# Substitutions in a nanobody designed against an SMI1/KNR4 family protein

The target was a bacterial SMI1/KNR4 family protein.

Target sequence: MEQLLTKTEMPEWFSYPREFLRIVEQNLLNFDPWIILEGERLRVRFGGLKKRYPNRNIIPFACREDNDDVACWDKNSRHQVIIIHDFASEGYEYVGKFDSFWDWLRTALEATIEYNE

Starting nanobody, numbered sequentially along the chain: EVQLVESGGGLVQPGGSLTLSCAASGFTVSDYDMAWYRQAPGKKRELVAGIKTDGSTGYMDSVKGRFTISRDNAKNSVYLQMNSLRAEDTAVYYCATYIYRRRGSFSVLLLLWGQGTLVTVSS

Computed backbone of the complex, before any changes:
Amino acid sequence: MEQLLTKTEMPEWFSYPREFLRIVEQNLLNFDPWIILEGERLRVRFGGLKKRYPNRNIIPFACREDNDDVACWDKNSRHQVIIIHDFASEGYEYVGKFDSFWDWLRTALEATIEYNE
Amino acid sequence: EVQLVESGGGLVQPGGSLTLSCAASGFTVSDYDMAWYRQAPGKKRELVAGIKTDGSTGYMDSVKGRFTISRDNAKNSVYLQMNSLRAEDTAVYYCATYIYRRRGSFSVLLLLWGQGTLVTVSS
């Protein structure tokens, strides 16, 4: 099983940001409570999000281990990351957004720091 | 210093009712989207209900029509009215919000939880 989505699995509008690929290449995958989605977990979550929110065009890349919140790239907000309450009723899933993967990573790292204090 | 404190949990029979309360300090609840999560043993915390800053509300499907989230801005508090309780509603209930924290020249968006309040639905 490939670690990330392959070209045939991902939508035509999407390609992974270079900064994300760099983080994955360096094996920086656990920012507890956030974890980078890989392999089967990634594919199951991607499929589930398409079913639960069919009017969204999103690609998940990280999830929380303590709840169902998920971080995604959004087609309609180029290069932006959004956080979704997965399993919320349609229209109530949106949490917030970041202008880039780097901005989300700052939040993920800070959550790791706060979680371990 | 920001804090959320849940209360109102207890033991109730199936079909019964409870009201959960969440008192916030260090921030104004009307400035943030507020939520209730619950955690049953061995499971992740799942979103139960939310109330947005504009007052609109949302619920998970299994609680729609039975649970009502509300906000009292004067008391800086959020409530979850739970009716027609079932055994599967047994969980620790948490009040939560994503809140901004400044870190020098940037801000982060962190999830704040309370300590939780236990609801047990059993005959």

All structures and binding outcomes described here were computed, not measured.

## 1. K52L/R103G/L109Y

By the model, K52L/R103G/L109Y made the starting nanobody far less likely to bind. Originally, K52 in CDR2 hydrogen-bonded to the backbone of target G91 and lay against Y92. In CDR3, R103 formed salt bridges with target E110 and E114, while L109 packed against target F98. The variant could not be placed reliably, leaving its contacts unknown, and the starting sequence remained the working design.

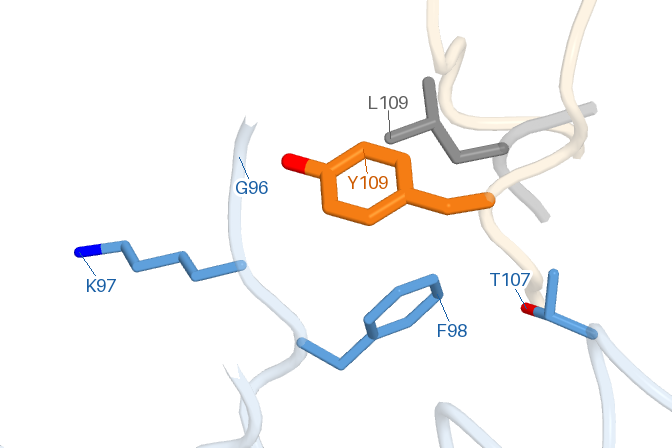
L109Y is shown near target F98 and T107, with the old side chain gray, the new one orange and target residues blue. Here and below, any dashes link polar atoms that lie close in one sampled model; the description keeps to bonds found in a majority of the models.

## 2. D31T/S107T/L109Y

D31T/S107T/L109Y lowered the predicted likelihood of binding and was dropped. Binder position 31 in CDR1 made no consistent contact before or after, and the new CDR3 threonine only grazed target T107. Y109 preserved leucine's packing against target F98 and its backbone hydrogen bond to target T107. Elsewhere, binder Y98 stopped packing against target H85 and binder R101 lost its salt bridge to target E114, which may explain the decline.

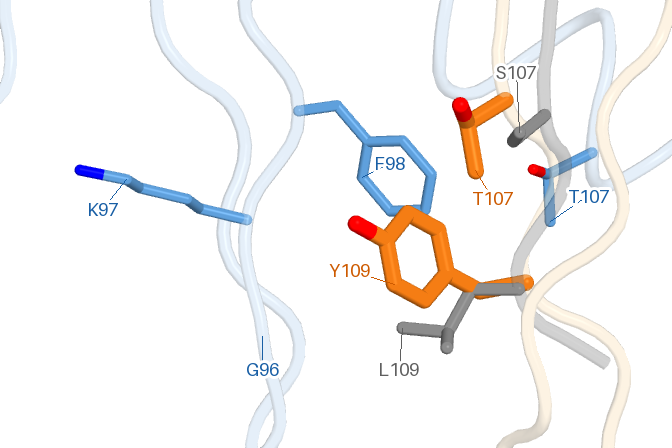
L109Y and S107T are shown with target F98 and T107.

## 3. L109Y/L110I

With L109Y/L110I, the model judged binding far less likely, and neither substitution was kept. Y109 again made the same contacts as leucine. Binder L110 had rested against target E110, A111 and E114, whereas isoleucine reached only E110. A β-branched side chain may fit this helical surface poorly, although its effect was not isolated.

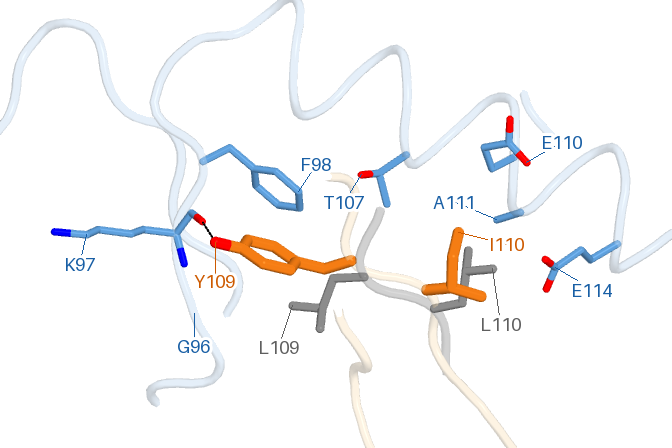
L109Y and L110I are shown with target F98, E110, A111 and E114.

## 4. G58Y/R103G/V108S/L109Y

The G58Y/R103G/V108S/L109Y design was far less likely to bind in the model and was discarded. No dependable arrangement of the complex emerged. Glycine could not supply the salt bridges of binder R103, and serine offered less nonpolar surface than V108, which had packed against target R106, T107 and E110. Any of the substitutions could have contributed.

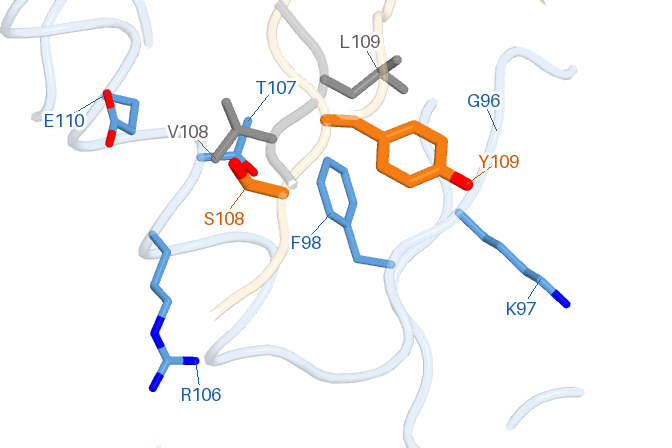
V108S and L109Y are shown with target F98, R106, T107 and E110.

## 5. D31T/K52N/T53D/L109Y

D31T/K52N/T53D/L109Y made predicted binding much less likely, so the working design was unchanged. Binder D31 and T53 had made no stable target contacts, while K52 and L109 had met target Y92 and F98, respectively. The variant's position was too uncertain for contacts to explain the result.

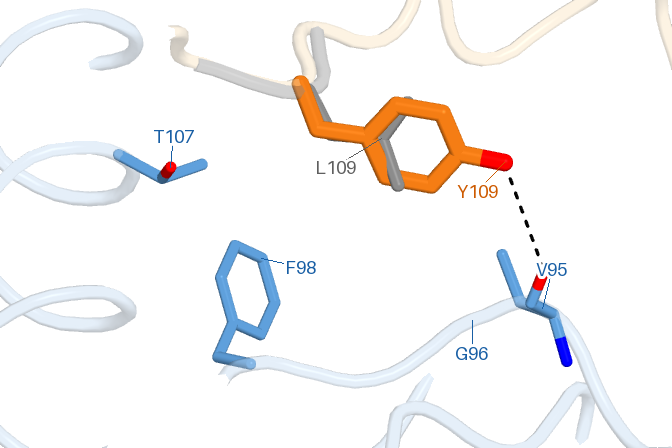
L109Y is shown with target V95, F98 and T107.

## 6. G58Y/Y59W

G58Y/Y59W was more likely to bind, by the model, and became the working design. In CDR2, G58 had only brushed target Y92, whereas tyrosine packed against both A88 and Y92. W59 retained the backbone hydrogen bond to target S89. Framework K44 gained packing with target D66 and a salt bridge to D68, although binder K52 lost its bond to target G91. Added aromatic packing may have helped, but neither substitution was tested alone.

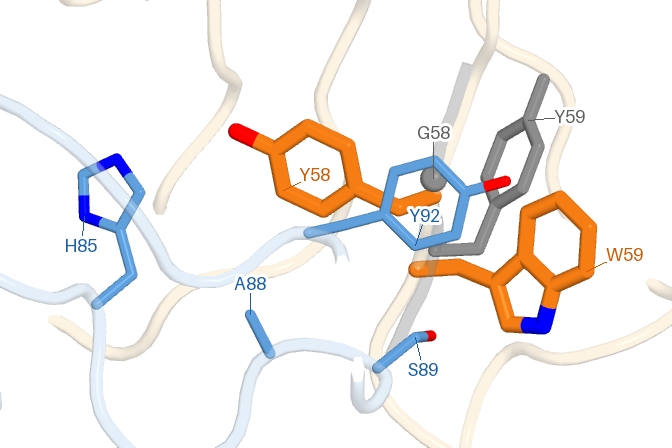
G58Y and Y59W are shown with target A88, S89 and Y92.

## 7. K52R/R103Q/L109Y

Adding K52R/R103Q/L109Y left the nanobody far less likely to bind, according to the model, and the set was rejected. R52 exchanged packing against target Y92 for hydrogen bonds to the backbone of Y92 and Y94. Q103 hydrogen-bonded to target E110 in place of arginine's salt bridges. Y109 kept leucine's contacts, but binder Y98 again lost its packing with target H85. Every design containing L109Y had fared poorly, suggesting a cost for tyrosine there, though it always came with other substitutions.

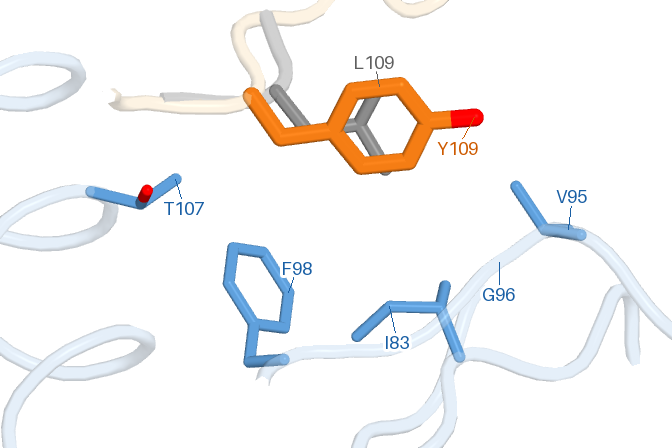
L109Y is shown with target I83, V95, F98 and T107.

## 8. S56I/Y58G/V108Y

S56I/Y58G/V108Y raised the modelled likelihood of binding and was carried forward. Y108 kept valine's packing against target T107 and E110, gave up R106 and added a hydrogen bond to E114, plausibly through tyrosine's longer reach and hydroxyl group. I56, like serine, only skimmed target Y92.

Restoring G58 removed the tyrosine's packing, but binder L47 and K52 gained contacts with target Y92, and binder W59 settled against target S89. The improvement came despite CDR3 losses, including the salt bridge from R103 to target E114.

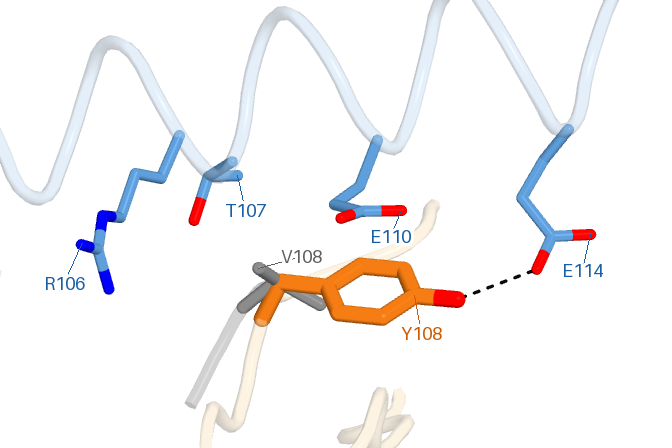
V108Y is shown with target R106, T107, E110 and E114.

## 9. T57L/G58F

After T57L/G58F, binding was predicted to be far less likely, and the pair was dropped. Binder position 57 remained marginal to the interface. F58 packed against target H85 and Y92, while binder L47 lost contact with Y92 and binder K44 with target D66. The ring may have displaced useful packing, although tyrosine at this position had been tolerated in design 6.

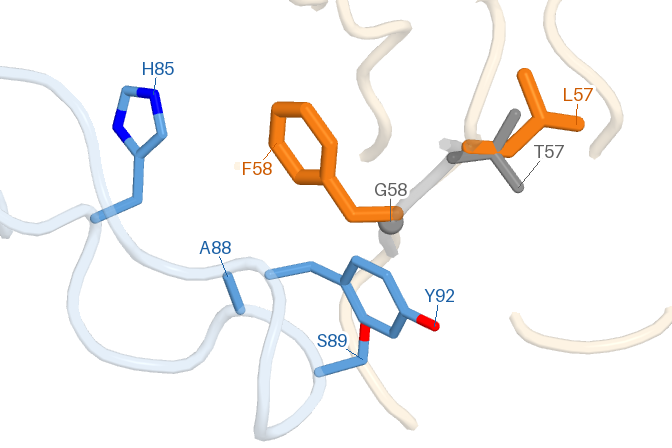
G58F and T57L are shown with target H85, S89 and Y92.

## 10. G58F/R103W

G58F/R103W was also much less likely to bind in the model and was not retained. F58 again met target H85 and Y92 as binder L47 lost Y92. W103 found no lasting contact where arginine had paired with target E110, and binder Y108 lost its hydrogen bond to target E114. New contacts elsewhere apparently did not make up for these losses.

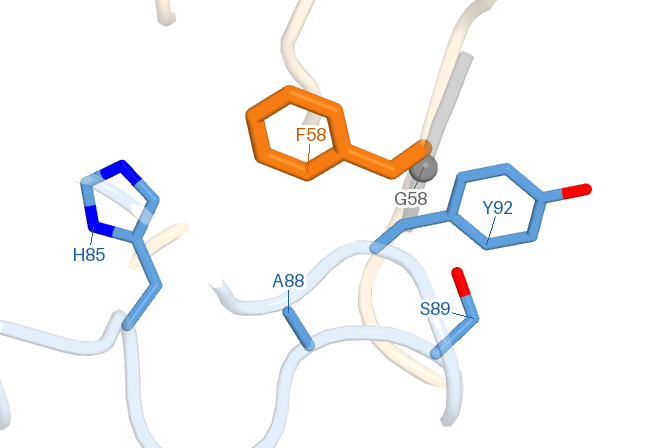
G58F is shown with target H85, A88 and Y92.

## 11. G58L/Y98D/L111I

For G58L/Y98D/L111I, the predicted chance of binding fell sharply, and the working design stood. Binder Y98 had hydrogen-bonded to target D69 and packed against D69, H85 and V95, while binder L111 had leaned on target R64. Aspartate would remove the ring and put a negative charge near target D69. That explanation remained tentative because the variant had no reliable placement.

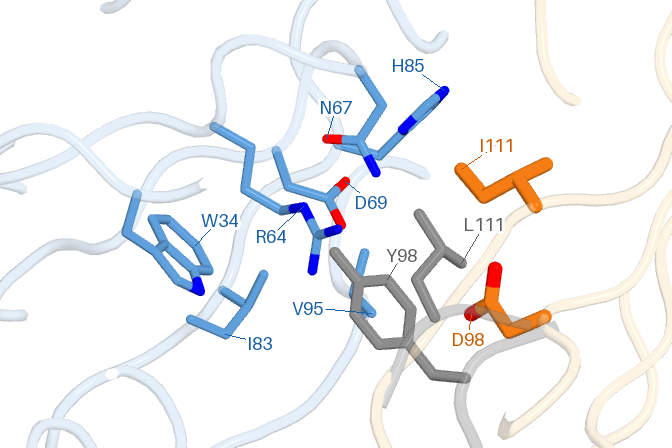
Y98D and L111I are shown with target R64, D69, H85 and V95.

## 12. A35G/R103N/F106Y/L110S

With A35G/R103N/F106Y/L110S, the model found binding more likely, giving a new working design. N103 replaced the salt bridge to target E110 with a hydrogen bond. Y106 also bonded to E110 while staying against target R106. S110 traded packing with target A111 and E114 for a hydrogen bond to E114, and G35 lost alanine's faint contact with target Y92.

Neutral hydrogen-bond donors appeared to suit these glutamates, though no single substitution could be credited. Binder I51 and L109 also gained backbone hydrogen bonds to target Y92 and T107, respectively, while binder Y37 lost contacts with target N67 and H85.

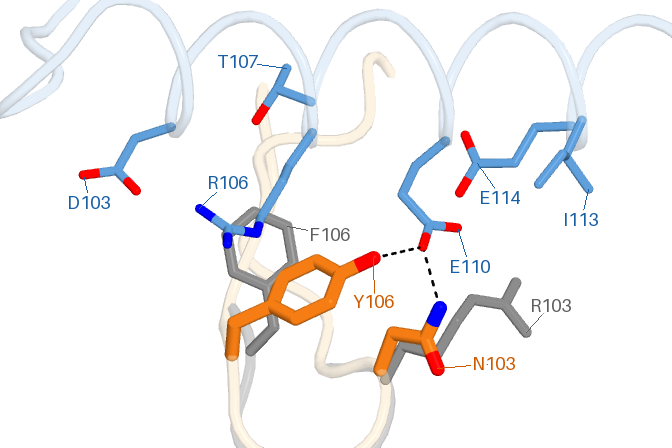
F106Y and R103N are shown with target R106, E110 and E114.

## 13. I51W/I56V/Y106M/Y108N

I51W/I56V/Y106M/Y108N made binding far less likely by the model and was set aside. The complex could not be predicted with confidence. The substitutions removed the binder tyrosines that had packed along the target helix and bonded to E110 and E114, a plausible cost, although the bulk of W51 might also have disturbed CDR2.

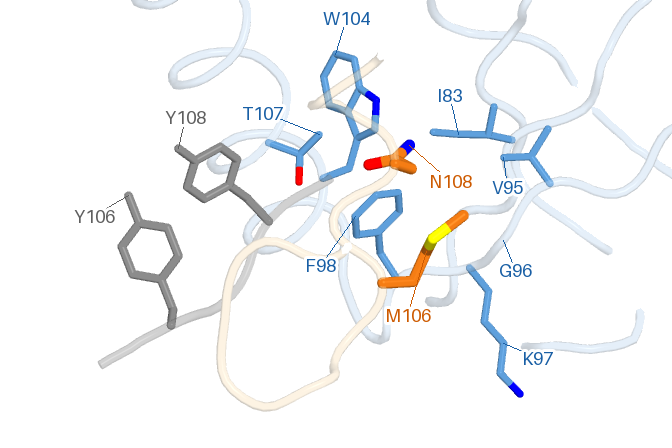
Y108N and Y106M are shown near target F98, W104 and T107, with the variant laid onto the earlier design's pose.

## 14. G58L/W59N/S110H

The G58L/W59N/S110H design had a much lower computed likelihood of binding and was discarded. L58 packed against target Y92, and H110 added packing to the hydrogen bond with target E114. However, N59 lost tryptophan's packing and backbone-to-backbone bond with target S89, and binder K52 lost its bonds to the backbone of target Y92 and Y94. These CDR2 losses may have outweighed the additions.

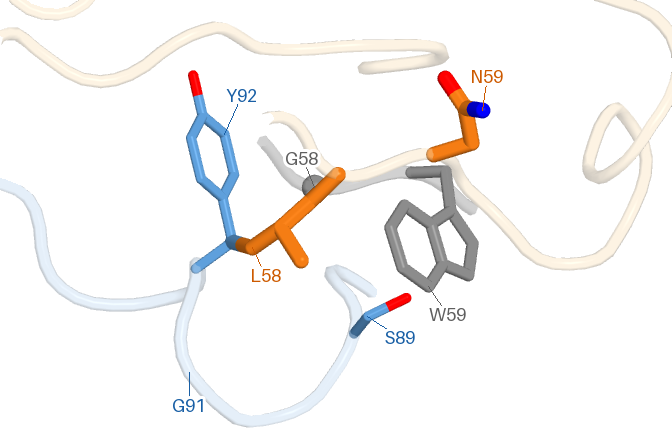
W59N and G58L are shown with target S89, G91 and Y92.

## 15. R101S/Y108E/L111N

R101S/Y108E/L111N was predicted to be far less likely to bind and was not kept. Binder R101 had scarcely reached target E114, whereas binder L111 had packed against target R64. Glutamate at binder position 108 would face target E110 and E114, suggesting charge repulsion, but no trustworthy structure was available to support this.

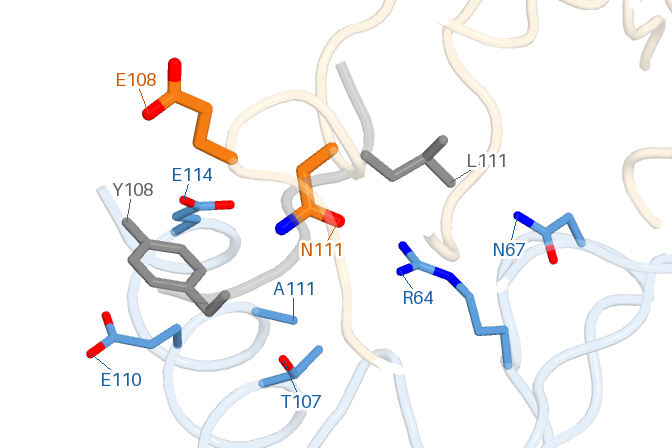
Y108E and L111N are shown near target R64, E110 and E114, with the variant laid onto the earlier design's pose.

## 16. D33Y/W59Y/Y108V/S110I

Following D33Y/W59Y/Y108V/S110I, the model rated binding far less likely, leaving the working design in place. The variant's contacts could not be established. Binder positions 59 and 108 reverted to their starting residues, and neither V108 nor I110 could offer a side-chain hydrogen bond to target E114. That loss may have mattered, as may the added bulk of Y33 near target Y92.

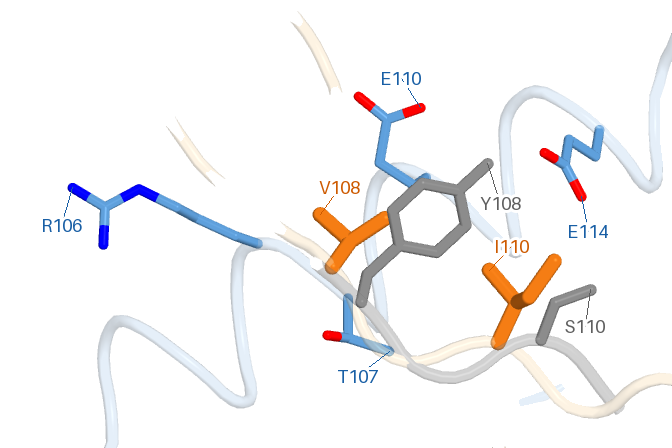
Y108V and S110I are shown with target T107, E110 and E114.

## Final design and target preferences

Design 12 was the best overall, carrying A35G/S56I/Y59W/R103N/F106Y/V108Y/L110S relative to the start. By the model, it was far more likely to bind than the starting nanobody, and its interface was predicted with confidence.

Final sequence: EVQLVESGGGLVQPGGSLTLSCAASGFTVSDYDMGWYRQAPGKKRELVAGIKTDGITGWMDSVKGRFTISRDNAKNSVYLQMNSLRAEDTAVYYCATYIYRRNGSYSYLSLLWGQGTLVTVSS

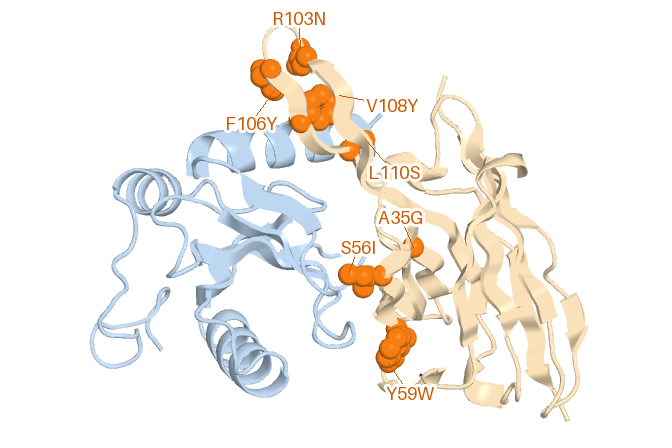
The final complex is shown with the target pale blue, the binder pale orange and side chains that differ from the start as orange spheres.

Because substitutions always came in groups, preferences at individual positions remained inferences. Along the target helix bearing E110 and E114, the predictions favored neutral hydrogen-bond donors in CDR3: N103, S110, and Y106 and Y108, whose rings also supplied packing. Beside these, they favored keeping binder Y98 against target D69 and V95, and leucines at binder positions 109 and 111 against target F98 and R64.

At the target's S89–Y94 loop, the favored binder combined packing by L47 and aromatic W59 with hydrogen bonds from I51, K52 and W59, leaving position 58 as glycine. Framework K44 supplied a positive charge for target D68, and binder R45 paired with the backbone of target D66. The predictions argued against tyrosine at binder position 109, acidic residues at 98 or 108, glycine or tryptophan at 103, isoleucine at 110, and phenylalanine or leucine at 58.